Changing a minibinder for a GntR family regulator, step by step

The target is a GntR family transcriptional regulator from Enterobacteriaceae.

Target sequence: MENKGVVKSNITLTELSSCTSRNKNVLNHLRTEILDQKYLLRTVLRIGEIAERLQVSATPVREALLQLVGEGLVDFEHQKGFAIKLRSARSIMELYKLSEAITTSHLSSMPTNEISELKGLTNVSLHSLPHDEAVKFVENIYFCIFDPKHYPESYRMISRIIACTHIVRREIFANKSNAEELVCIYQSINASLIGKNHKDAIIGFQKAYKSESKYIESAIISLATRHLI

Starting binder: PSKAERQLIDIKETVKNMKSILEGYSKEIKPQVEEVYDQYKNEGKPKKESVEAVKREFGILEKIKNIVTKSLIKKTDQYLKDN

A model of the two together, with the target as the first chain:
């Protein structure tokens, strides 16, 4: 079987940032750095320092940072400037709940023939997935369900939720036991989607939400303290 | 820089970053505290669910502070042992 799941019809967050025009090079570069956790939480993002490092003027940097505020990845605070956004547990839980609600609603309303035509899903071995690969596997399932060609608005919404929860997801998956539990759940979801069983997939996403929500508090604590201990 | 200087710089930066994280997280949970107060003003009693959510957030703040404080004490003890 050709493994079509690796983003042939869908651009991942990383590929989107690399495939855009040079006009958005600063925005895509900064977004990638934030998602890859190149900055400590609450780091002040200084326009002058970024402009010097990237060899650009201040204007495209300011514009990129304002766009990232709109994307929910950066805070702008009067008198303090731009900073990496740190979300509360309630905010992250709400985003996970919204992801589950949008995904299950979408699957429930899809005609049966569209479920049969989902593309880009991969069968991955559950054995010893590195946590970055596990995160990509999980996120790819969401991007495959919301085909941007047919559901551009839903894709936009799920993409925002995935981006805003990405650093918490990476932290959850950095714990081997949590990663094994969640990969198992998402592999079952993936198998249900490949086997065209949307009802089992919906049950799987509900199970995933219940499991993920257990780890959000500890993940936030770990993210906040990891570089301070 | 000397070993002692590197240790003291690490302690300084850890305190600075702890303060920034605690302030940022407190800012993120402030609207939840205001929600509880508004429910009391408007309905005579806040929702139990809202109070429990705020308590959970305060627990997260406490754990962050305790973890980093323990690390700072350990770093300080190591400095004294080495110097």
């Amino acid at each position: 079987m050709e493994n079509k799941g690796v983003v042939k019809s869908n651009i991942t967050l990383t590929e989107l940032s690399s495939c855009t025009s040079r006009n958005k090079n600063v925005l895509n570069h900064l977004r990638t750095e934030i998602l890859d956790q190149k900055y400590l939480l609450r780091t002040v993002l200084r326009i002058g320092e970024i402009a010097e490092r990237l060899q650009v003027s201040a204007t495209p940097v300011r514009e990129a940072l304002l766009q990232l505020v709109g994307e929910g990845l950066v805070d702008f605070e009067h008198q303090k400037g731009f900073a990496i956004k740190l979300r509360s547990a309630r905010s992250i839980m709400e985003l996970y709940k919204l992801s589950e609600a949008i995904t299950t609603s979408h699957l429930s309303s899809m005609p049966t023939n569209e479920i049969s035509e989902l593309k880009g899903l991969t069968n991955v071995s559950l054995h010893s997935l590195p946590h970055d690969e596990a995160v990509k596997f999980v996120e790819n399932i969401y991007f495959c369900i919301f085909d941007p060609k047919h559901y551009p608005e839903s894709y936009r919404m799920i993409s925002r939720i995935i981006a805003c929860t990405h650093i918490v997801r990476r932290e959850i998956f950095a714990n081997k036991s949590n990663a094994e539990e969640l990969v198992c759940i998402y592999q079952s979801i993936n198998a249900s989607l490949i086997g065209k069983n949307h009802k089992d997939a919906i049950i799987g996403f509900q199970k995933a939400y219940k499991s993920e929500s257990k780890y959000i508090e500890s993940a936030i604590i770990s993210l906040a303290t990891r570089h301070l201990i | 820089p000397s070993k002692a200087e590197r240790q003291l710089i690490d302690i300084k930066e850890t305190v600075k970053n702890m303060k920034s994280i605690l302030e940022g997280y407190s800012k993120e949970i402030k609207p939840q505290v205001e929600e509880v107060y508004d429910q009391y003003k408007n309905e005579g009693k806040p929702k139990k669910e809202s109070v429990e959510a705020v308590k959970r957030e305060f627990g997260i703040l406490e754990k962050i502070k305790n973890i980093v404080t323990k690390s700072l004490i350990k770093k300080t003890d190591q400095y004294l042992k080495d110097n």

All structures and binding outcomes here are computed, not measured.

Step 1 applies Y25K/I67L to the starting binder, our first reference. Binder Tyr25 touches target Leu86, Ser88 and Ile220 and hydrogen-bonds to the target's Ala89 backbone, while binder Ile67 meets target Thr225. Which way does this push binding?

Prediction: Sharply downward. Leu67 still meets target Thr225, but Lys25 keeps only target Leu86. Losing the ring and its hydrogen bond is the likelier cause, though the changes come together.

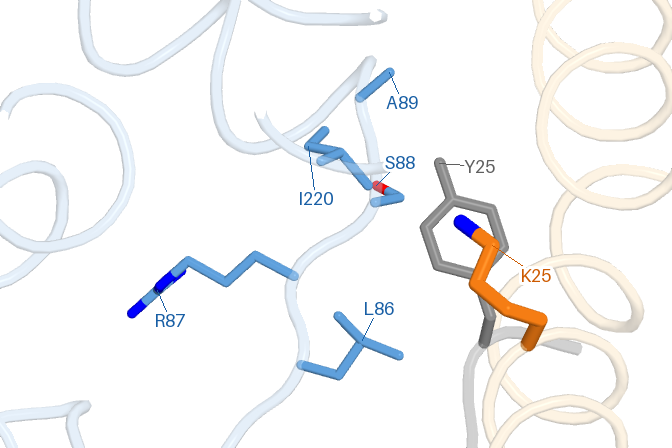
Y25K beside target Leu86, Ala89 and Ile220, with the old side chain gray, the new one orange and target residues blue. Only one of the repeated predictions is pictured each time, with dashes for its possible hydrogen bonds; the text counts only contacts that most of the models share.

Step 2 is I21V/K63A/V68Y. Binder Ile21 touches target Ala224 and Leu228, binder Lys63 target Ile221, and binder Val68 target Thr225 and Leu228. Is this version a better binder than the reference?

Prediction: Yes, and it becomes the reference. Val21 touches target Arg42 and Ala224, and Ala63 stays against target Ile221. Tyr68 keeps valine's partners, adds target His227 and hydrogen-bonds to the target's Ala224 backbone. That extra reach may explain the gain, but it is not tested alone.

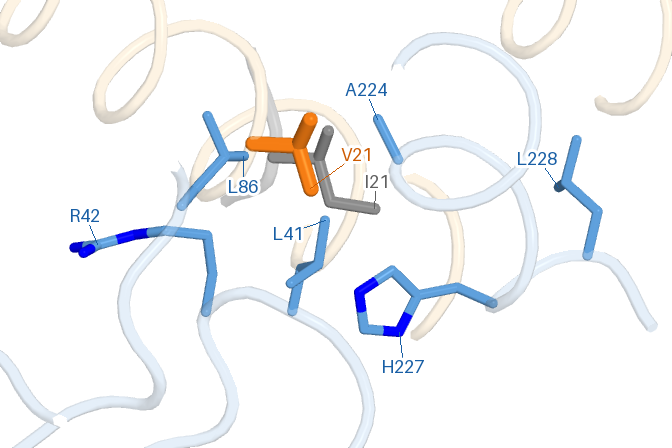
I21V among target Arg42, Ala224 and Leu228.

Step 3 is E57P. Binder Glu57, in the second helix, hydrogen-bonds to the backbone of target Ala89 and Arg90. What does proline do to affinity?

Prediction: It lowers it greatly. Pro57 makes no lasting target contact, and binder Tyr25 loses its bond to target Ala89 too. Proline cannot replace glutamate's hydrogen bonds and may also distort the helix.

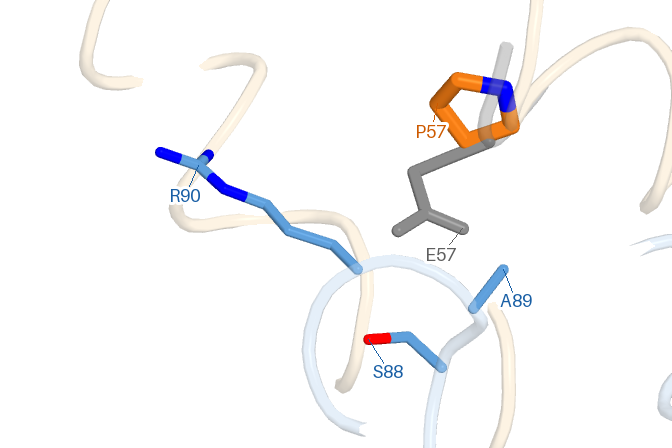
E57P near target Ser88, Ala89 and Arg90.

Step 4 is A63I, where binder Ala63 rests against target Ile221. In which direction does binding move?

Prediction: It stays about level, so the reference stands. Ile63 touches the same target residue, suggesting that extra hydrophobic bulk has little to gain here.

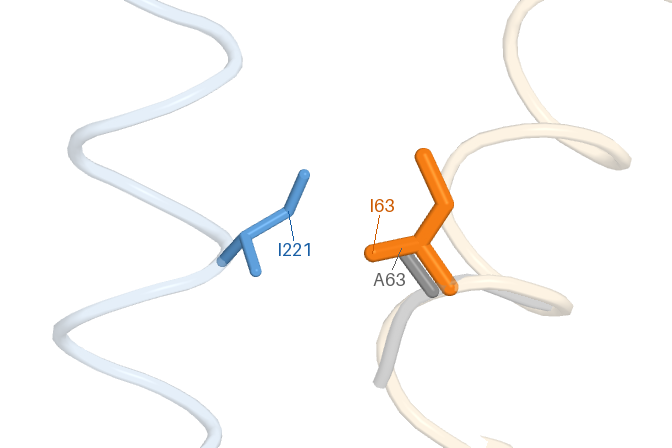
A63I next to target Ile221.

Step 5, V21I, restores the binder's original residue. Val21 currently touches target Arg42 and Ala224. Does isoleucine make a better binder?

Prediction: Yes, and this is the new reference. Ile21 also reaches target Leu41 and Leu86, so its additional carbon probably fills a hydrophobic recess more completely.

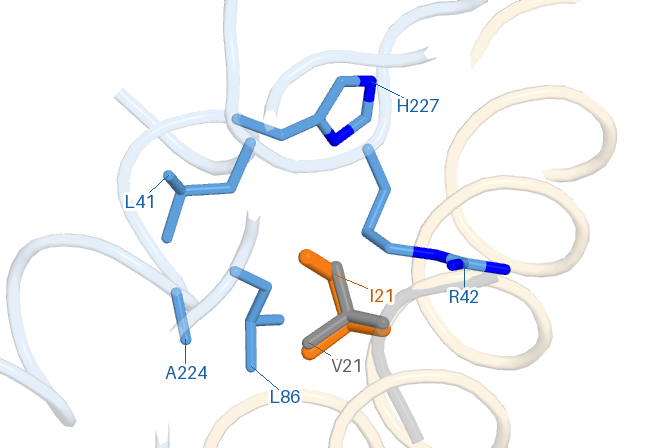
V21I among target Leu41, Arg42, Leu86 and Ala224.

Step 6 is A63K/D77K. Binder Ala63 touches target Ile221, while binder Asp77 has no stable target partner. What happens to affinity?

Prediction: It rises, and both changes carry forward. Lys63 lies against target Ile221 and forms a salt bridge with target Glu217, a plausible advantage over alanine or isoleucine. Lys77 makes no steady contact, but an indirect contribution remains possible.

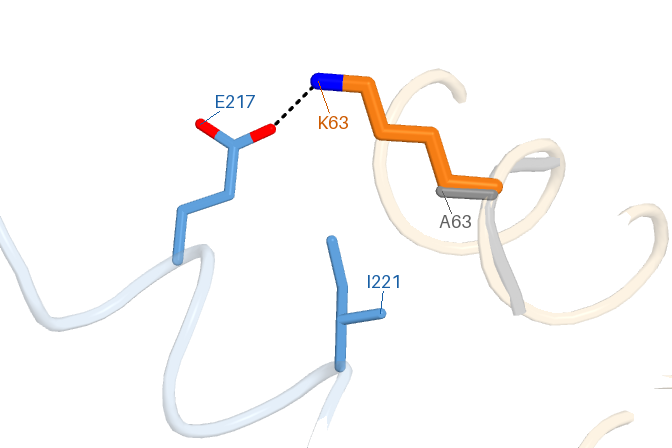
A63K beside target Glu217 and Ile221.

Step 7 is E28K/E35A/R56G. Binder Glu28 touches target Leu86 and sits near the similarly charged target Asp75. Binder Glu35 forms a salt bridge with target Arg90, and binder Arg56 touches target Met93. Where does binding go?

Prediction: Downward. Lys28 pairs with target Asp75 but approaches the positive target Lys85, while Ala35 and Gly56 lose their partners. Those losses, and glycine's tendency to loosen helices, may outweigh the new salt bridge.

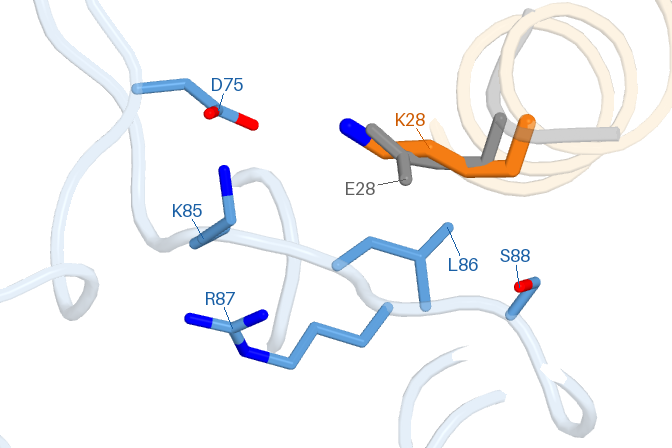
E28K near target Asp75, Lys85 and Leu86.

Step 8 is S20D. Binder Ser20 hydrogen-bonds with target Arg42, partly through backbone atoms. Does aspartate improve on the reference?

Prediction: No, they are on par, and serine stays. Asp20 only grazes target Arg42 despite their opposite charges, so serine's hydrogen bonds seem dispensable.

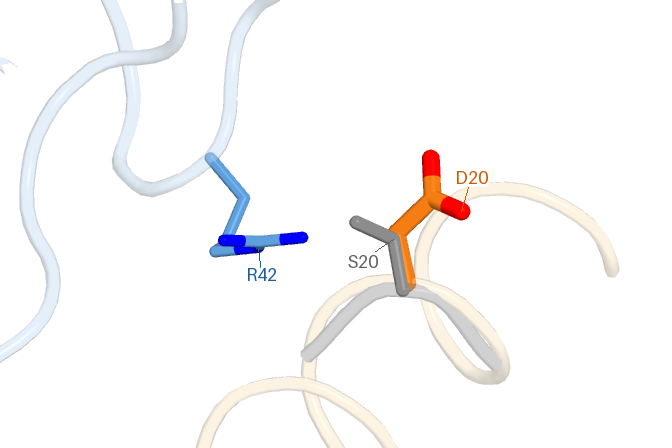
S20D beside target Arg42.

Step 9 is I64K. Binder Ile64 nestles against target Ile221 and Ala224. How does lysine affect affinity?

Prediction: It falls steeply, and no reliable bound arrangement emerges. The likely problem is burying a charge against a nonpolar stretch of target helix.

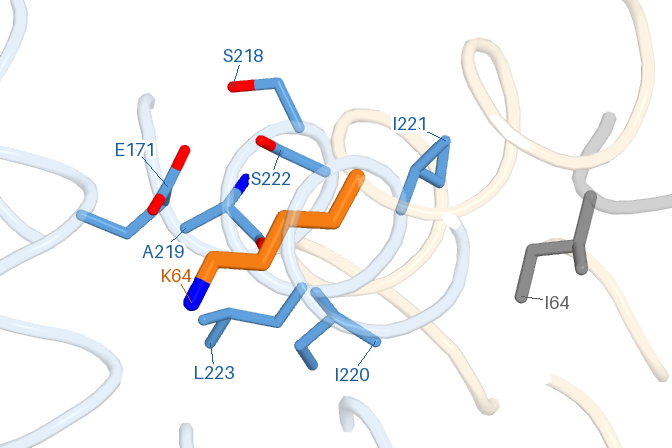
I64K, laid onto the earlier design's pose, near target Ile220 and Ile221.

Step 10 is I21L/I64E/S71M. Binder Ile21 touches target Leu41, Arg42, Leu86, Ala224 and His227, binder Ile64 target Ile221 and Ala224, and binder Ser71 target Leu228. Which way does binding shift?

Prediction: Far downward, again without a trustworthy bound structure. A charge at binder position 64 is the natural suspect after step 9, although the other changes may contribute.

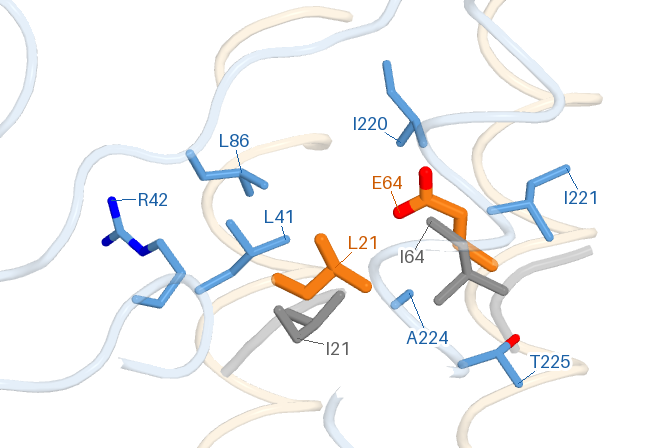
I21L and I64E with target Leu41, Leu86, Ile221 and Ala224.

Step 11 is Y25L. Binder Tyr25 lies against target Leu86 and Ser88 and bonds to the target's Ala89 backbone. Is the leucine version the better binder?

Prediction: No, it is poorer. Leu25 keeps only target Leu86. Hydrophobic contact alone apparently cannot replace tyrosine's reach and hydroxyl group.

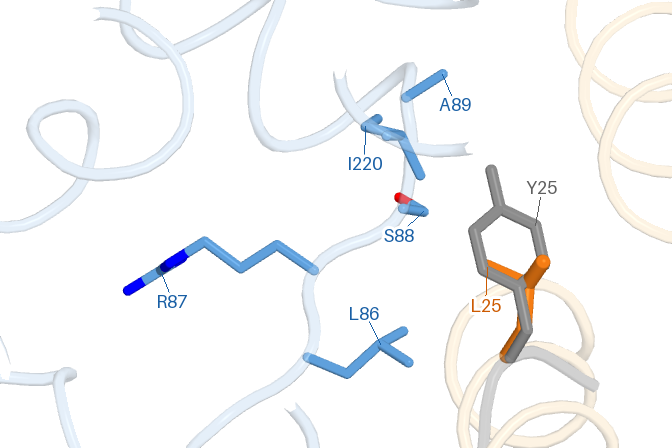
Y25L beside target Leu86, Ser88 and Ala89.

Step 12 is I29V. Binder Ile29 just brushes target Ser88. What does valine do to affinity?

Prediction: It leaves it essentially unchanged, and isoleucine stays. Val29 loses that marginal contact while binder Glu28 and Gln32 engage target Ser88, so little seems to depend on this position.

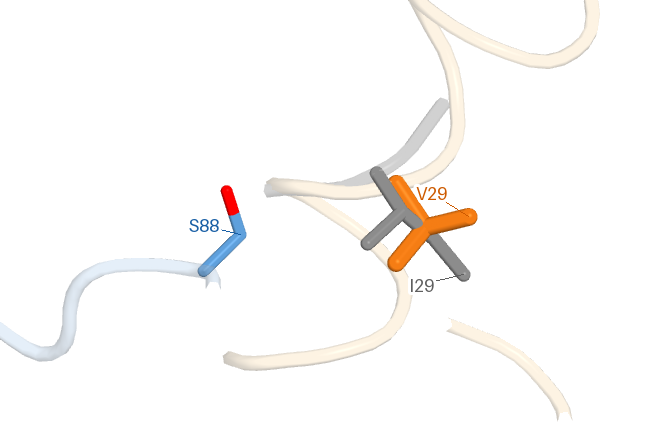
I29V near target Ser88.

Step 13 is T14S/K27M/Y68R. Binder Thr14 grazes target Leu228, and binder Lys27 forms a salt bridge with target Glu77. Binder Tyr68 covers target Thr225 and Leu228 and bonds to the target's Ala224 backbone. Where does this take binding?

Prediction: A long way down. Ser14 and Met27 have no steady partners. Arg68 preserves the backbone bond and the contact with target Leu228, but loses target Thr225. Both the missing ring and the broken salt bridge could matter.

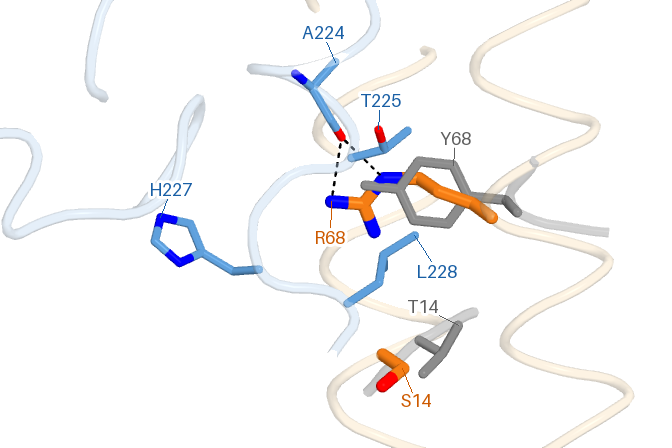
Y68R and T14S with target Ala224, Thr225, His227 and Leu228.

Step 14 is I67R/K77D. Binder Ile67 touches target Thr225, and binder Lys77 has no lasting target contact. Does this pair beat the reference?

Prediction: No, it binds less well. Arg67 touches target Ile221 as well as Thr225, and Asp77 remains unpartnered, so contacts alone don't explain the decline. A charge may suit position 67 poorly, or Lys77 may have been helping indirectly.

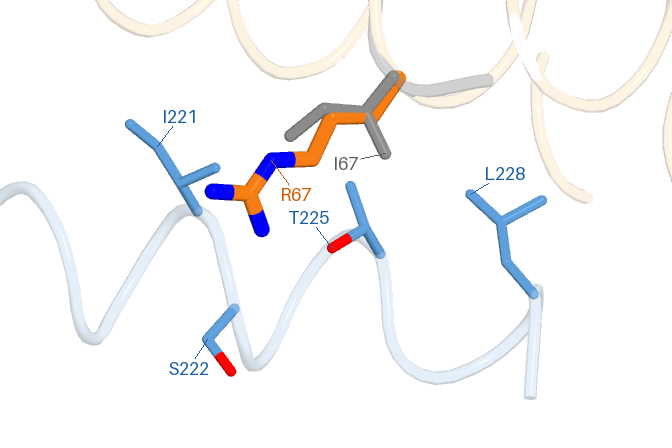
I67R near target Ile221 and Thr225.

Step 15 is Y25Q, replacing the binder tyrosine that spans target Leu86, Ser88 and Ala89. What becomes of affinity?

Prediction: It drops heavily. Gln25 retains only target Leu86, and binder Ser20 loses its bonds to target Arg42. Glutamine can form hydrogen bonds, but it seems to lack the reach and nonpolar surface needed here.

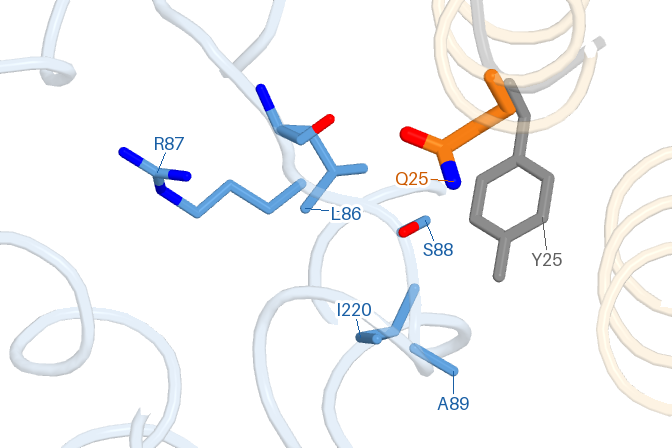
Y25Q beside target Leu86, Ser88 and Ala89.

Step 16 is Y25M/Q32I/E35Y. Binder Tyr25 contacts target Leu86, Ser88 and Ala89, while binder Gln32 touches target Arg90 and binder Glu35 forms a salt bridge with it. In which direction does binding go?

Prediction: Downward. Ile32 still touches target Arg90, but Tyr35 loses the salt bridge and Met25 keeps only target Leu86. The result fits a need for tyrosine at position 25, without isolating it.

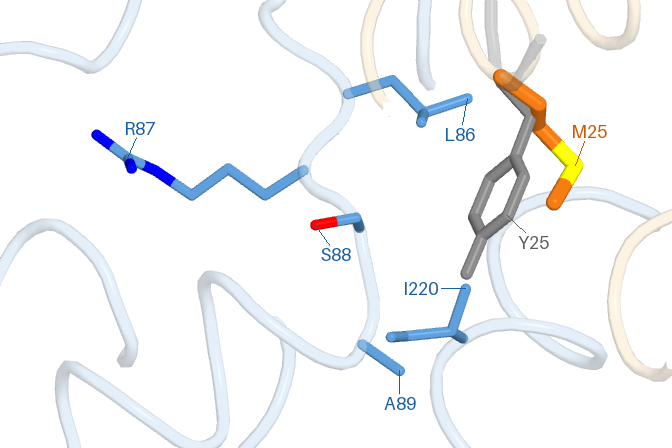
Y25M near target Leu86, Ser88 and Ala89.

Step 17 is T14R/S20D. Binder Thr14 lightly touches target Leu228, and binder Ser20 hydrogen-bonds with target Arg42. Is this a better binder?

Prediction: No, it is weaker, even though Arg14 bonds to the target's Leu228 backbone and Asp20 forms a salt bridge with target Lys80. S20D alone was neutral, which points to Arg14 or the combination, but the contacts leave the reason unclear.

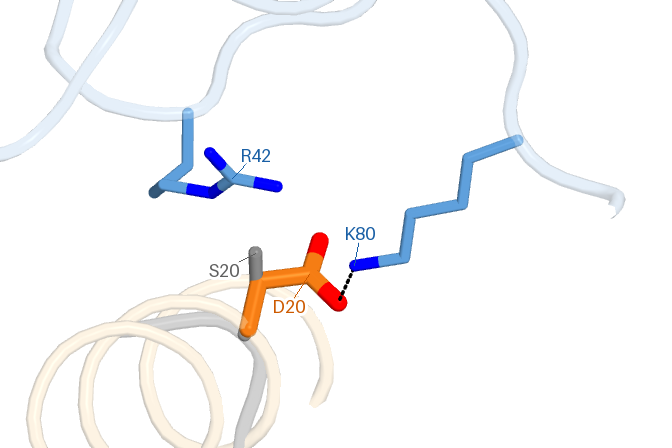
S20D with target Arg42 and Lys80.

The best design is the reference from step 6. It differs from the start only by V68Y/D77K, yet is predicted to bind far better.

Final binder: PSKAERQLIDIKETVKNMKSILEGYSKEIKPQVEEVYDQYKNEGKPKKESVEAVKREFGILEKIKNIYTKSLIKKTKQYLKDN

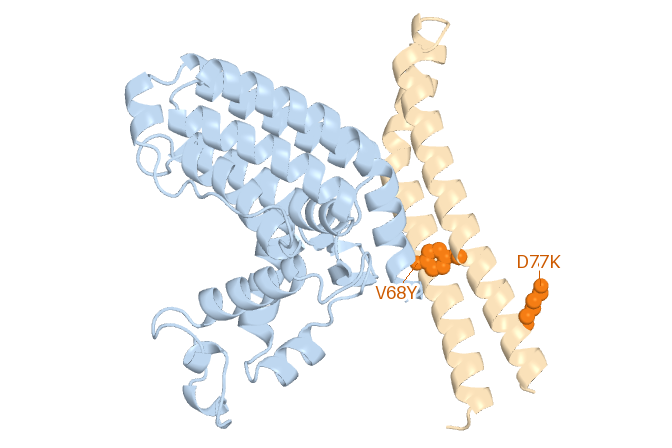
The final complex, with the target pale blue, the binder pale orange and side chains that differ from the start shown as orange spheres.

The predictions favor a binder with well-fitted hydrophobic side chains: Ile64 against target Ile221 and Ala224, and Ile21, rather than valine, reaching target Leu41 and Leu86. They also favor binder Tyr25 and Glu57, which hydrogen-bond to the target backbone around Ala89. Binder Tyr68 offers similar packing and backbone bonding at target Ala224 to Leu228, though its benefit is never isolated.

Around this core, the favored design pairs binder Lys63 with target Glu217, binder Lys27 with target Glu77 and binder Glu35 with target Arg90, with support only from combined changes. Binder positions 20 and 29 tolerate the single changes tried. The predictions argue against a charge at binder position 64, proline at 57 and replacing Tyr25, and against assuming that a new salt bridge means tighter binding.